# Antibody Fv variants against a HicA family toxin

The target is a type II toxin-antitoxin system HicA family toxin from Gammaproteobacteria.

Target sequence: MSANVKDVLQQLQGAGGSLRCDELRRLLETLGFEVRDGKKAGHKVVTHAGLPSFYSTSYTCGHGKNPEIKPAYVRNIRKMLEEREPELSQWLKGETS

Starting Fv, numbered sequentially along each chain: VH: QVQLQESGPGLVKPSETLSLTCTVSGFSVTSHNLHWVRQAPGKGLEWLGVIFPDGLYLYNTPFTSRLTISVDTSKNQFSLKLSSVTAADTAVYYCARYDSSLFDHWGQGTLVTVSS VL: EIVLTQSPDFQSVTPKEKVTITCRASQSVLKHLHWYQQKPDQSPKLLIKHASKLESGIPSRFSGSGSGTDFTLTINSLEAEDAATYYCQQTIKFPVTFGQGTKLEIK

This is the structural model for those sequences.
């Protein structure tokens, strides 16, 4: 069953300031994003093979096992998803834009 | 009109660095994901890597340690360097533009031969 | 990495015949599968995008079908100019991968 961008946005909004790194990664992966480690410890780089002109975005995980993500990164991810929602929804259905 | 054109030496000695430049026109190197693809003589297409408008790059796994893709925005060019080459790196090298989940424009290709 | 396996590797064909080329993906790519034609000494040329959409300027004798893991490129009435190598390509995830190619030659 294809993921719904609006459902992911709702989950991110509902998490407030307590979203964990594994949770964000899994949510992004359901939308077709790939999350990779960056150069610095804890740094994550987010890419999407299907979106034209998509710029990478990034976030930083804290220390420990499955740390929390600072709210500013969650807001940035939400903004990106809101801006890209029409394109991403079509891509998730296997449709062309 | 969108165009891509590869340039660089056609002959490279083993163990040296292969260096190619792609000059683009009709669009900015900062507006699209830009890729290198190669094709050994008589063989299929092999994706090498991509550079994104923000400077992020991804390289295909076999090339991670040898490949560098970079951009020169002032010249509207992006480039490829492949270090420590062998005869297995002999190929036609293509630069290509990625748009709408596919390669919509390709350069004409340039043959690079690795030979002593 | 998603492996694309084309069949056949090579086919010798007669003009006006129907030609079918298949591409099988190692995992679902939805409809993010594209077909390219490459003639000798030329760069690849996009034929079919997103499994079934014909690229502008491509003759209507070309068509594509499929979704998920199994895809087909069809040339409904082969012409001599269609002698080329055909590649499928997926773009659902990095690394971008191509099928190994199918070479068509004219008898």
């Amino acid at each position: 069953m294809s993921a719904n961008v609006k459902d992911v946005l709702q989950q991110l909004q509902g998490a407030g300031g307590s979203l964990r790194c594994d949770e964000l990664r899994r949510l992004l992966e359901t939308l077709g994003f790939e999350v990779r480690d960056g150069k610095k410890a804890g740094h994550k780089v987010v890419t999407h093979a299907g979106l034209p002109s998509f710029y990478s975005t990034s976030y930083t995980c804290g220390h420990g096992k499955n740390p929390e993500i600072k709210p500013a990164y969650v807001r940035n991810i939400r903004k990106m998803l809101e801006e890209r929602e029409p394109e991403l929804s079509q891509w998730l259905k296997g449709e062309t834009s | 009109q969108v165009q891509l054109q590869e340039s660089g030496p056609g002959l490279v000695k083993p163990s040296e660095t292969l260096s190619l430049t792609c000059t683009v026109s009709g669009f900015s190197v900062t507006s699209h994901n830009l890729h290198w693809v190669r094709q050994a003589p008589g063989k299929g297409l092999e994706w090498l890597g991509v550079i994104f408008p923000d400077g992020l790059y991804l390289y295909n796994t076999p090339f991670t340690s040898r490949l560098t893709i970079s951009v020169d925005t002032s010249k509207n060019q992006f480039s490829l360097k492949l270090s420590s080459v062998t005869a297995a790196d002999t190929a036609v090298y293509y630069c290509a533009r990625y748009d709408s989940s596919l390669f919509d424009h390709w350069g004409q290709g340039t043959l690079v031969t690795v030979s002593s | 990495e998603i492996v694309l396996t084309q069949s056949p590797d090579f086919q010798s064909v007669t003009p006006k015949e129907k030609v079918t080329i298949t591409c099988r993906a190692s995992q679902s790519v939805l409809k993010h599968l594209h077909w390219y034609q490459q003639k000798p000494d030329q760069s690849p040329k996009l034929l079919i995008k997103h499994a079934s959409k014909l690229e502008s300027g491509i003759p209507s004798r070309f068509s594509g079908s499929g979704s998920g893991t199994d895809f087909t490129l069809t040339i409904n009435s082969l012409e001599a100019e269609d002698a080329a190598t055909y590649y499928c390509q997926q773009t659902i995830k990095f690394p971008v991968t191509f099928g190994q190619g199918t070479k068509l030659e004219i008898k």

All structures and binding changes described here are computational predictions, not experimental observations.

## Round 1: heavy-chain S101D

Heavy-chain S101D, in CDR-H3, gives a poorer predicted binder than the starting design, which remains the running best. Neither design can be placed reliably on the target, so no contacts explain the cost of adding a negative charge.

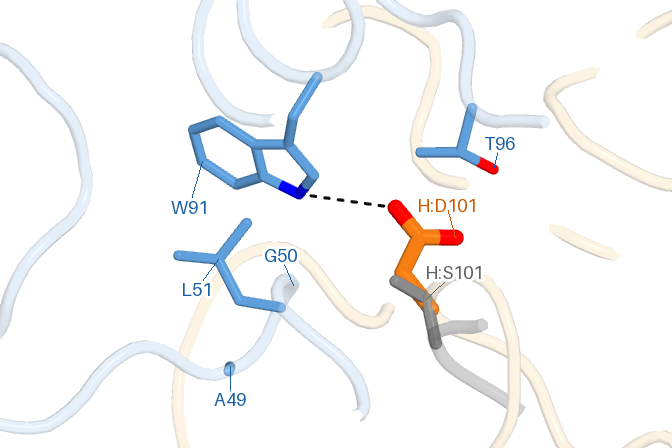
Heavy-chain S101D, with the old side chain gray, the new one orange, and target Ala49, Gly50, Leu51, Trp91 and Thr96 blue. The close-ups each come from a single predicted structure, whose polar contacts are dashed; a bond that most other predictions lack is treated as absent in the text.

## Round 2: light-chain I92V

With light-chain I92V, in CDR-L3, the modelled interface improves greatly, and this variant becomes the running best. The binding mode is uncertain with isoleucine, whereas valine rests against target Trp91 in a well-defined complex. Valine keeps the hydrophobic, beta-branched shape with one carbon fewer, which suggests that space beside the indole ring is limited.

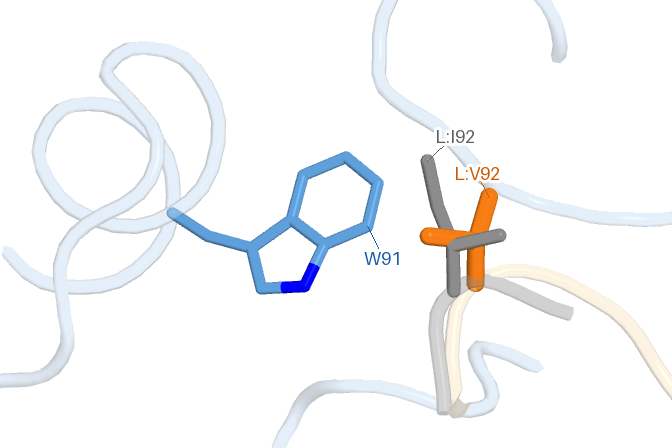
Light-chain I92V beside target Trp91.

## Round 3: heavy-chain S101E

Heavy-chain S101E is predicted to weaken binding and is not kept. Serine lies against target Gly50 and hydrogen-bonds to its backbone. Glutamate still touches that glycine but bonds to target Trp91 instead, while light-chain Leu30 loses its contact with the same tryptophan. Since aspartate also fares poorly, negative charge may be unwelcome here.

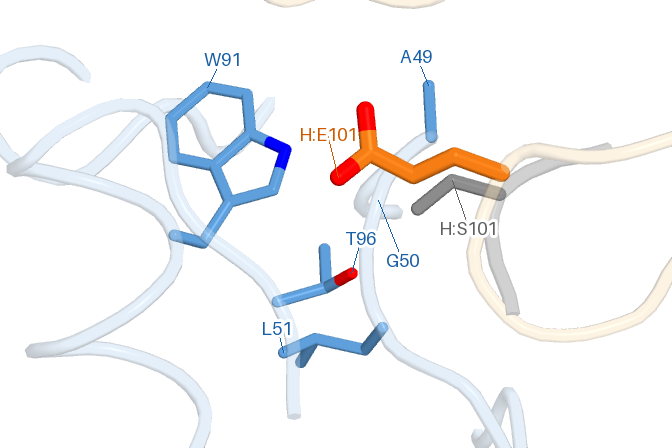
Heavy-chain S101E with target Ala49, Gly50, Leu51, Trp91 and Thr96.

## Round 4: light-chain T91S

Light-chain T91S, in CDR-L3, leaves predicted binding essentially unchanged, and the running best retains threonine. Both residues only graze target Ala49, Gly50 and Trp91, so the methyl group appears to matter little. Elsewhere, the backbone of heavy-chain Ser31 gains a hydrogen bond to target Tyr55, and light-chain Leu30 shifts from target Trp91 to Gly94, with no evident net benefit.

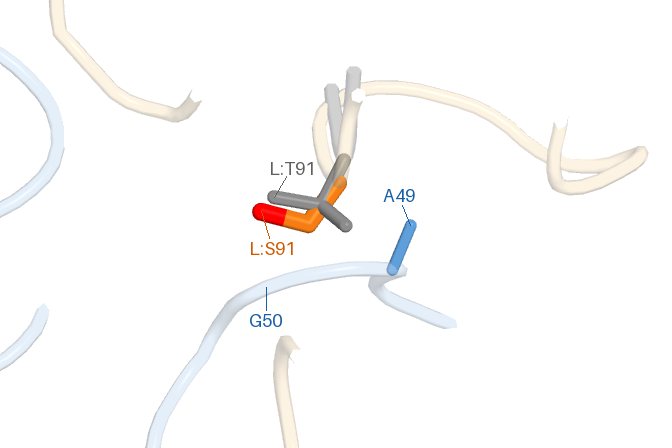
Light-chain T91S near target Ala49 and Gly50.

## Round 5: light-chain V92L

The modelled interface deteriorates sharply with light-chain V92L, so valine stays. Its contact with target Trp91 gives way to a complex with no dependable binding mode. Leucine and isoleucine are each one carbon larger than valine and both do far worse, pointing to a size limit that hydrophobicity cannot offset.

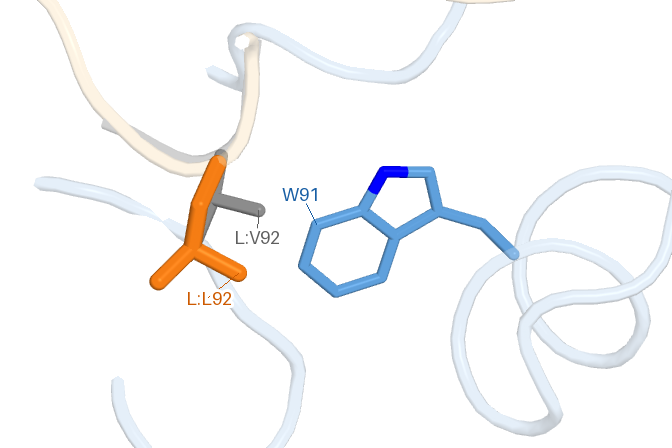
Light-chain V92L next to target Trp91.

## Round 6: heavy-chain P53Q

Heavy-chain P53Q, in CDR-H2, is about level with the running best by the score and is not adopted. Proline and glutamine both lie against target Tyr55. The contact therefore does not seem to require proline's rigid ring, and a flexible polar side chain can stand in for it.

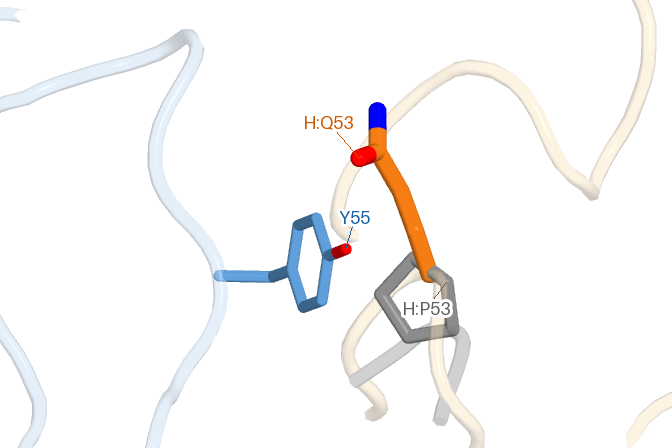
Heavy-chain P53Q beside target Tyr55.

## Round 7: heavy-chain D99G

Heavy-chain D99G, in CDR-H3, is predicted to strengthen binding and joins the running best. Aspartate and glycine each make only marginal contact with target Pro52, but a backbone-to-backbone hydrogen bond appears between light-chain Thr91 and target Gly50. The benefit is probably indirect: removing a charged side chain and freeing the backbone may let the neighboring loops settle against the target.

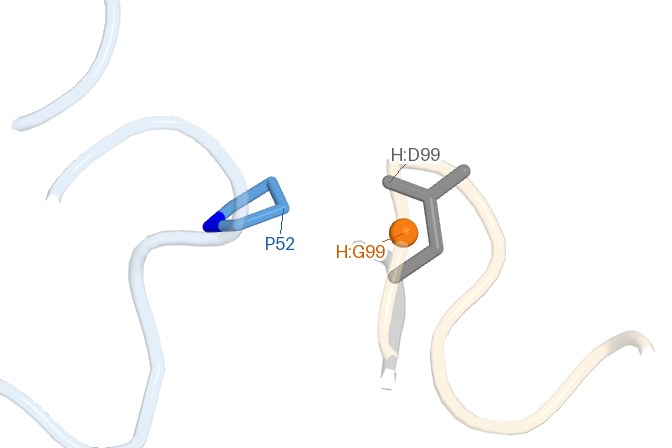
Heavy-chain D99G near target Pro52.

## Round 8: heavy-chain G99H

The heavy-chain G99H variant is predicted to bind more weakly, and glycine is retained. Where glycine brushes target Pro52, histidine finds no lasting contact. Heavy-chain Tyr98 loses its packing with target Pro52, light-chain Leu30 leaves target Trp91, and the bond between light-chain Thr91 and target Gly50 disappears. New hydrogen bonds from heavy-chain Ser101 to target Gly50 and from the light-chain Phe94 backbone to target Arg36 do not compensate. Bulk here seems to disturb the surrounding loops.

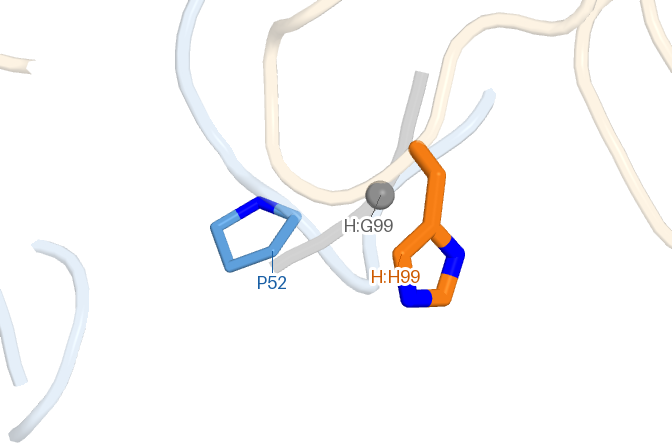
Heavy-chain G99H with target Pro52.

## Round 9: light-chain K93R

Light-chain K93R, in CDR-L3, yields a better predicted binder and is carried forward. Lysine simply lies against target Glu34, whereas arginine keeps that contact and adds a salt bridge. Both are positively charged, so the gain likely comes from arginine's reach and its flat guanidinium group, which pairs well with a carboxylate.

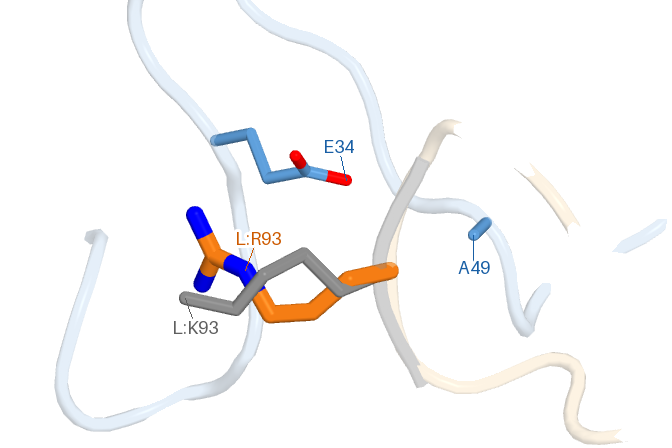
Light-chain K93R with target Glu34 and Ala49.

## Round 10: heavy-chain F52V

Heavy-chain F52V, in CDR-H2, is far inferior by the score and is discarded. Valine touches target Tyr55, as phenylalanine does. The variant even gains contacts: heavy-chain Leu56 meets target Thr47, while heavy-chain Ser101 and light-chain Lys53 hydrogen-bond to the target backbone at Gly50 and Thr96, respectively. These changes do not explain the loss, though a small aliphatic group may cover the tyrosine less well than an aromatic ring.

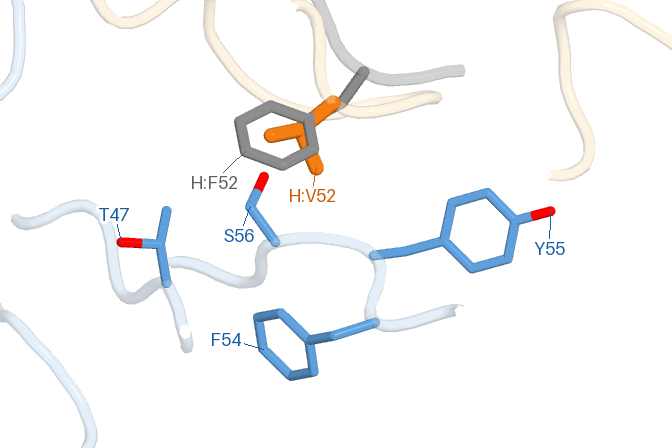
Heavy-chain F52V with target Thr47, Phe54, Tyr55 and Ser56.

## Round 11: heavy-chain Y98W

Heavy-chain Y98W, in CDR-H3, is predicted to weaken binding greatly, leaving the running best as it is. Tyrosine hydrogen-bonds to the backbone of target Ala49 and sits against target Pro52. Tryptophan only skims the target loop from Ala49 to Pro52. It lacks the hydroxyl, and its larger ring system presumably fits this loop poorly.

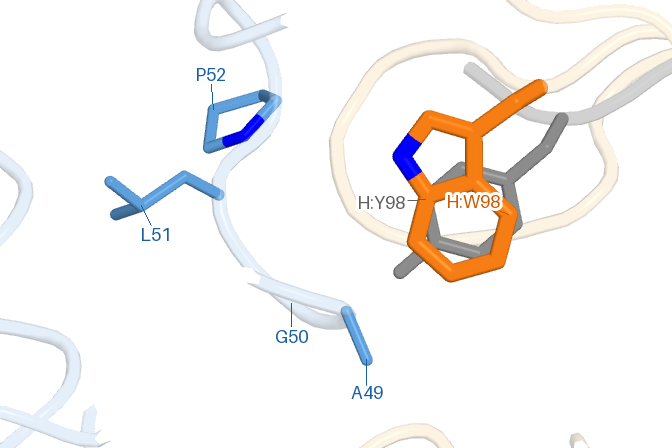
Heavy-chain Y98W alongside target Ala49, Gly50, Leu51 and Pro52.

## Round 12: light-chain K31F

With light-chain K31F, in CDR-L1, the modelled interface deteriorates, and lysine is kept. Both side chains contact target Gly94, so the cause is not apparent from the contacts. One possibility is that phenylalanine puts a hydrophobic ring where a flexible, well-solvated side chain is more easily accommodated.

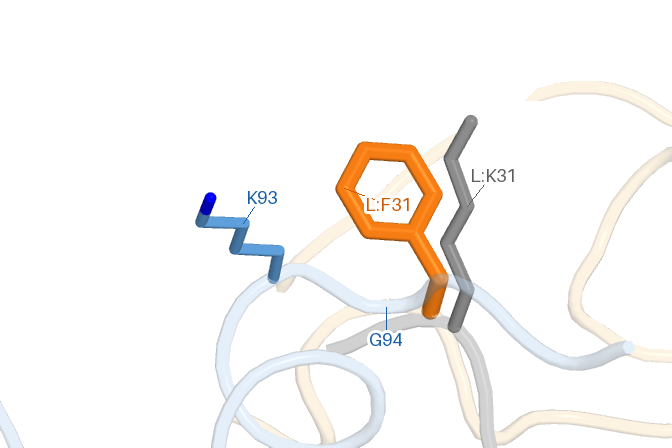
Light-chain K31F near target Lys93 and Gly94.

## Round 13: heavy-chain F52R

Heavy-chain F52R produces a much poorer predicted binder and is dropped. Phenylalanine rests on target Tyr55, but with arginine the Fv has no reliable placement. Together with the valine result, this suggests that a long, charged side chain is no more a substitute for the aromatic ring than a small hydrophobic one.

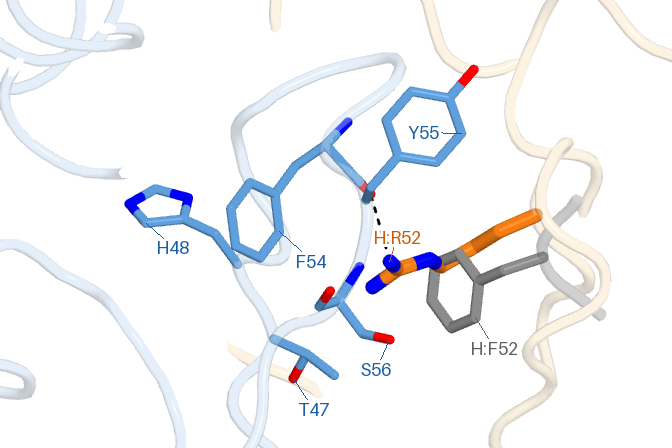
Heavy-chain F52R with target Thr47, His48, Phe54, Tyr55 and Ser56.

## Round 14: heavy-chain P53V

By the score, heavy-chain P53V is inferior to the running best, which keeps proline. Valine preserves the contact with target Tyr55, so no lost interaction accounts for the result. Because glutamine is tolerated, branching close to the backbone may be what suits this part of CDR-H2 poorly.

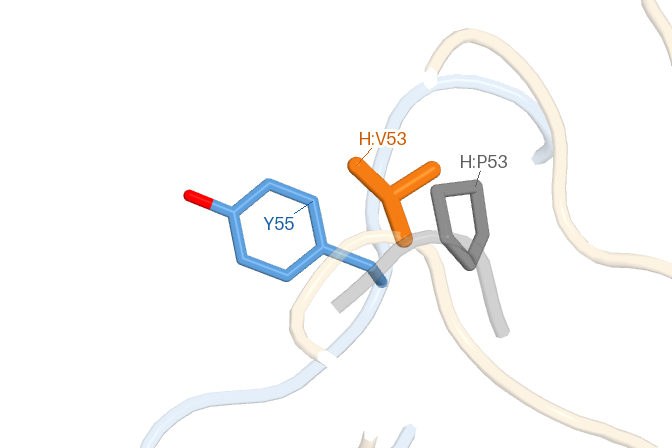
Heavy-chain P53V next to target Tyr55.

## Round 15: heavy-chain S101F

The heavy-chain S101F variant is predicted to bind more tightly and becomes the running best. By this stage serine has no persistent target contact, whereas phenylalanine reaches target Pro52, Glu87, Gln90, Trp91 and Thr96. Heavy-chain Tyr98 gains packing with target Gly50 and loses its hydrogen bond to target Ala49, and light-chain His32 loses contact with target Gly94. The uncharged ring appears to fill a space between the target's loop and helix, offering a broad nonpolar surface that serine and the acidic residues lack.

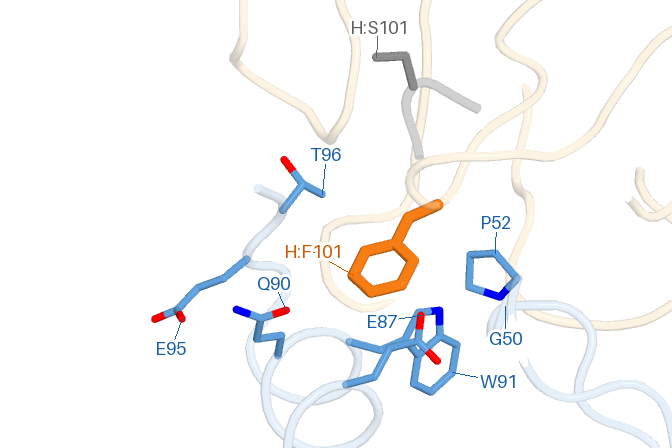
Heavy-chain S101F, with the old binder laid onto the new pose, among target Gly50, Pro52, Glu87, Gln90, Trp91, Glu95 and Thr96.

## Round 16: heavy-chain F52P

Heavy-chain F52P makes the modelled interface deteriorate severely and is not retained. Phenylalanine contacts target Thr47 and Tyr55 in the running best, while the proline variant has no well-defined binding mode. Like valine and arginine, proline removes the aromatic ring, and its backbone constraint may also distort CDR-H2.

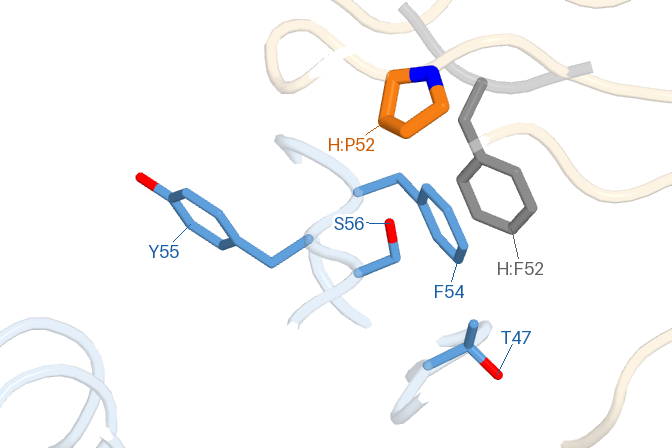
Heavy-chain F52P near target Thr47, Phe54, Tyr55 and Ser56.

## Round 17: heavy-chain P53I

Heavy-chain P53I is predicted to weaken binding, so proline stays. Isoleucine extends the contact from target Tyr55 to target Ser53 and Phe54 as well, yet touching more of the target does not help. It shares valine's beta branch, which supports the inference that this shape is unfavorable for the loop.

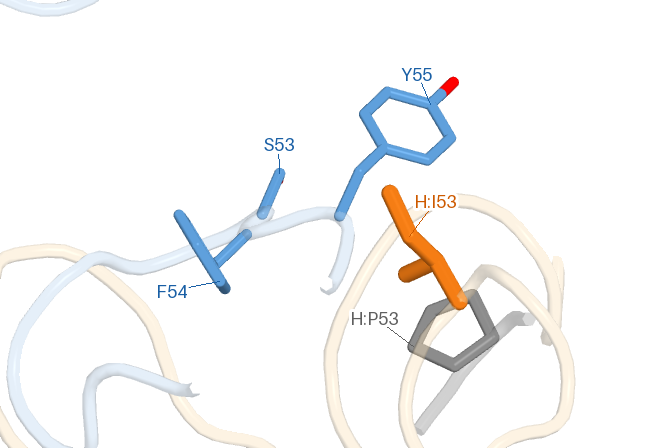
Heavy-chain P53I with target Ser53, Phe54 and Tyr55.

## Round 18: light-chain H32L

With light-chain H32L, in CDR-L1, the Fv is predicted to bind far more weakly, and histidine is kept. Histidine lies against target Trp91 and hydrogen-bonds to both its backbone and its side chain. With leucine, the placement of the Fv becomes uncertain. A hydrocarbon side chain cannot make these bonds, which probably help to orient the complex.

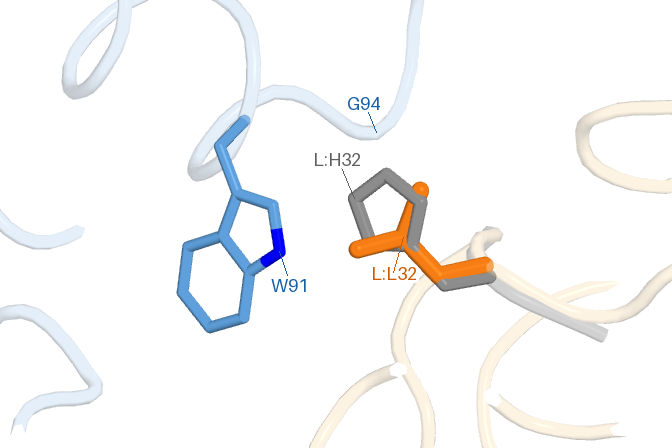
Light-chain H32L beside target Trp91 and Gly94.

## Light-chain I92V and K93R with heavy-chain D99G and S101F

The best design overall carries these four mutations. It is a far better predicted binder than the starting Fv, and its interface is modelled with confidence.

Final sequence: VH: QVQLQESGPGLVKPSETLSLTCTVSGFSVTSHNLHWVRQAPGKGLEWLGVIFPDGLYLYNTPFTSRLTISVDTSKNQFSLKLSSVTAADTAVYYCARYGSFLFDHWGQGTLVTVSS VL: EIVLTQSPDFQSVTPKEKVTITCRASQSVLKHLHWYQQKPDQSPKLLIKHASKLESGIPSRFSGSGSGTDFTLTINSLEAEDAATYYCQQTVRFPVTFGQGTKLEIK

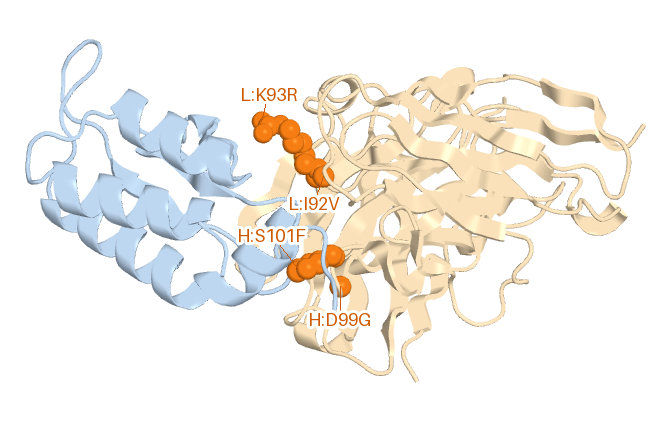
The whole final complex, with the target pale blue, the binder pale orange, and side chains that differ from the start as orange spheres.

## What the target wants from a binder

The predictions favor a binder that surrounds target Trp91 with closely fitting side chains. Light-chain His32 supplies hydrogen bonds, light-chain Val92 a compact hydrophobic contact, and heavy-chain Phe101 an aromatic ring that also reaches target Pro52. Light-chain Leu30 adds packing against target Trp91 and Leu92.

Along the target loop containing Gly50 and Pro52, they favor tyrosine at heavy-chain position 98, which in the final model hydrogen-bonds to the Gly50 backbone, with glycine next to it at position 99. Target Tyr55 is best served by aromatic heavy-chain Phe52, followed by proline or glutamine at position 53. Target Glu34 pairs better with arginine than with lysine at light-chain position 93.

Other modelled contacts are untested by mutation. Heavy-chain Asp54, Leu56 and Leu58 meet target Ser56, Val45 and Arg36, respectively. Light-chain His50 and Lys53 engage target Thr96, and light-chain Phe94 lies against target Glu34 and Ala49.

The largest predicted penalties come from losing the ring of heavy-chain Phe52, exchanging heavy-chain Tyr98 for tryptophan, replacing light-chain His32 with leucine, or enlarging light-chain Val92. The predictions also disfavor acidic residues at heavy-chain position 101, aspartate or histidine at heavy-chain position 99, beta-branched residues at heavy-chain position 53, and phenylalanine at light-chain position 31.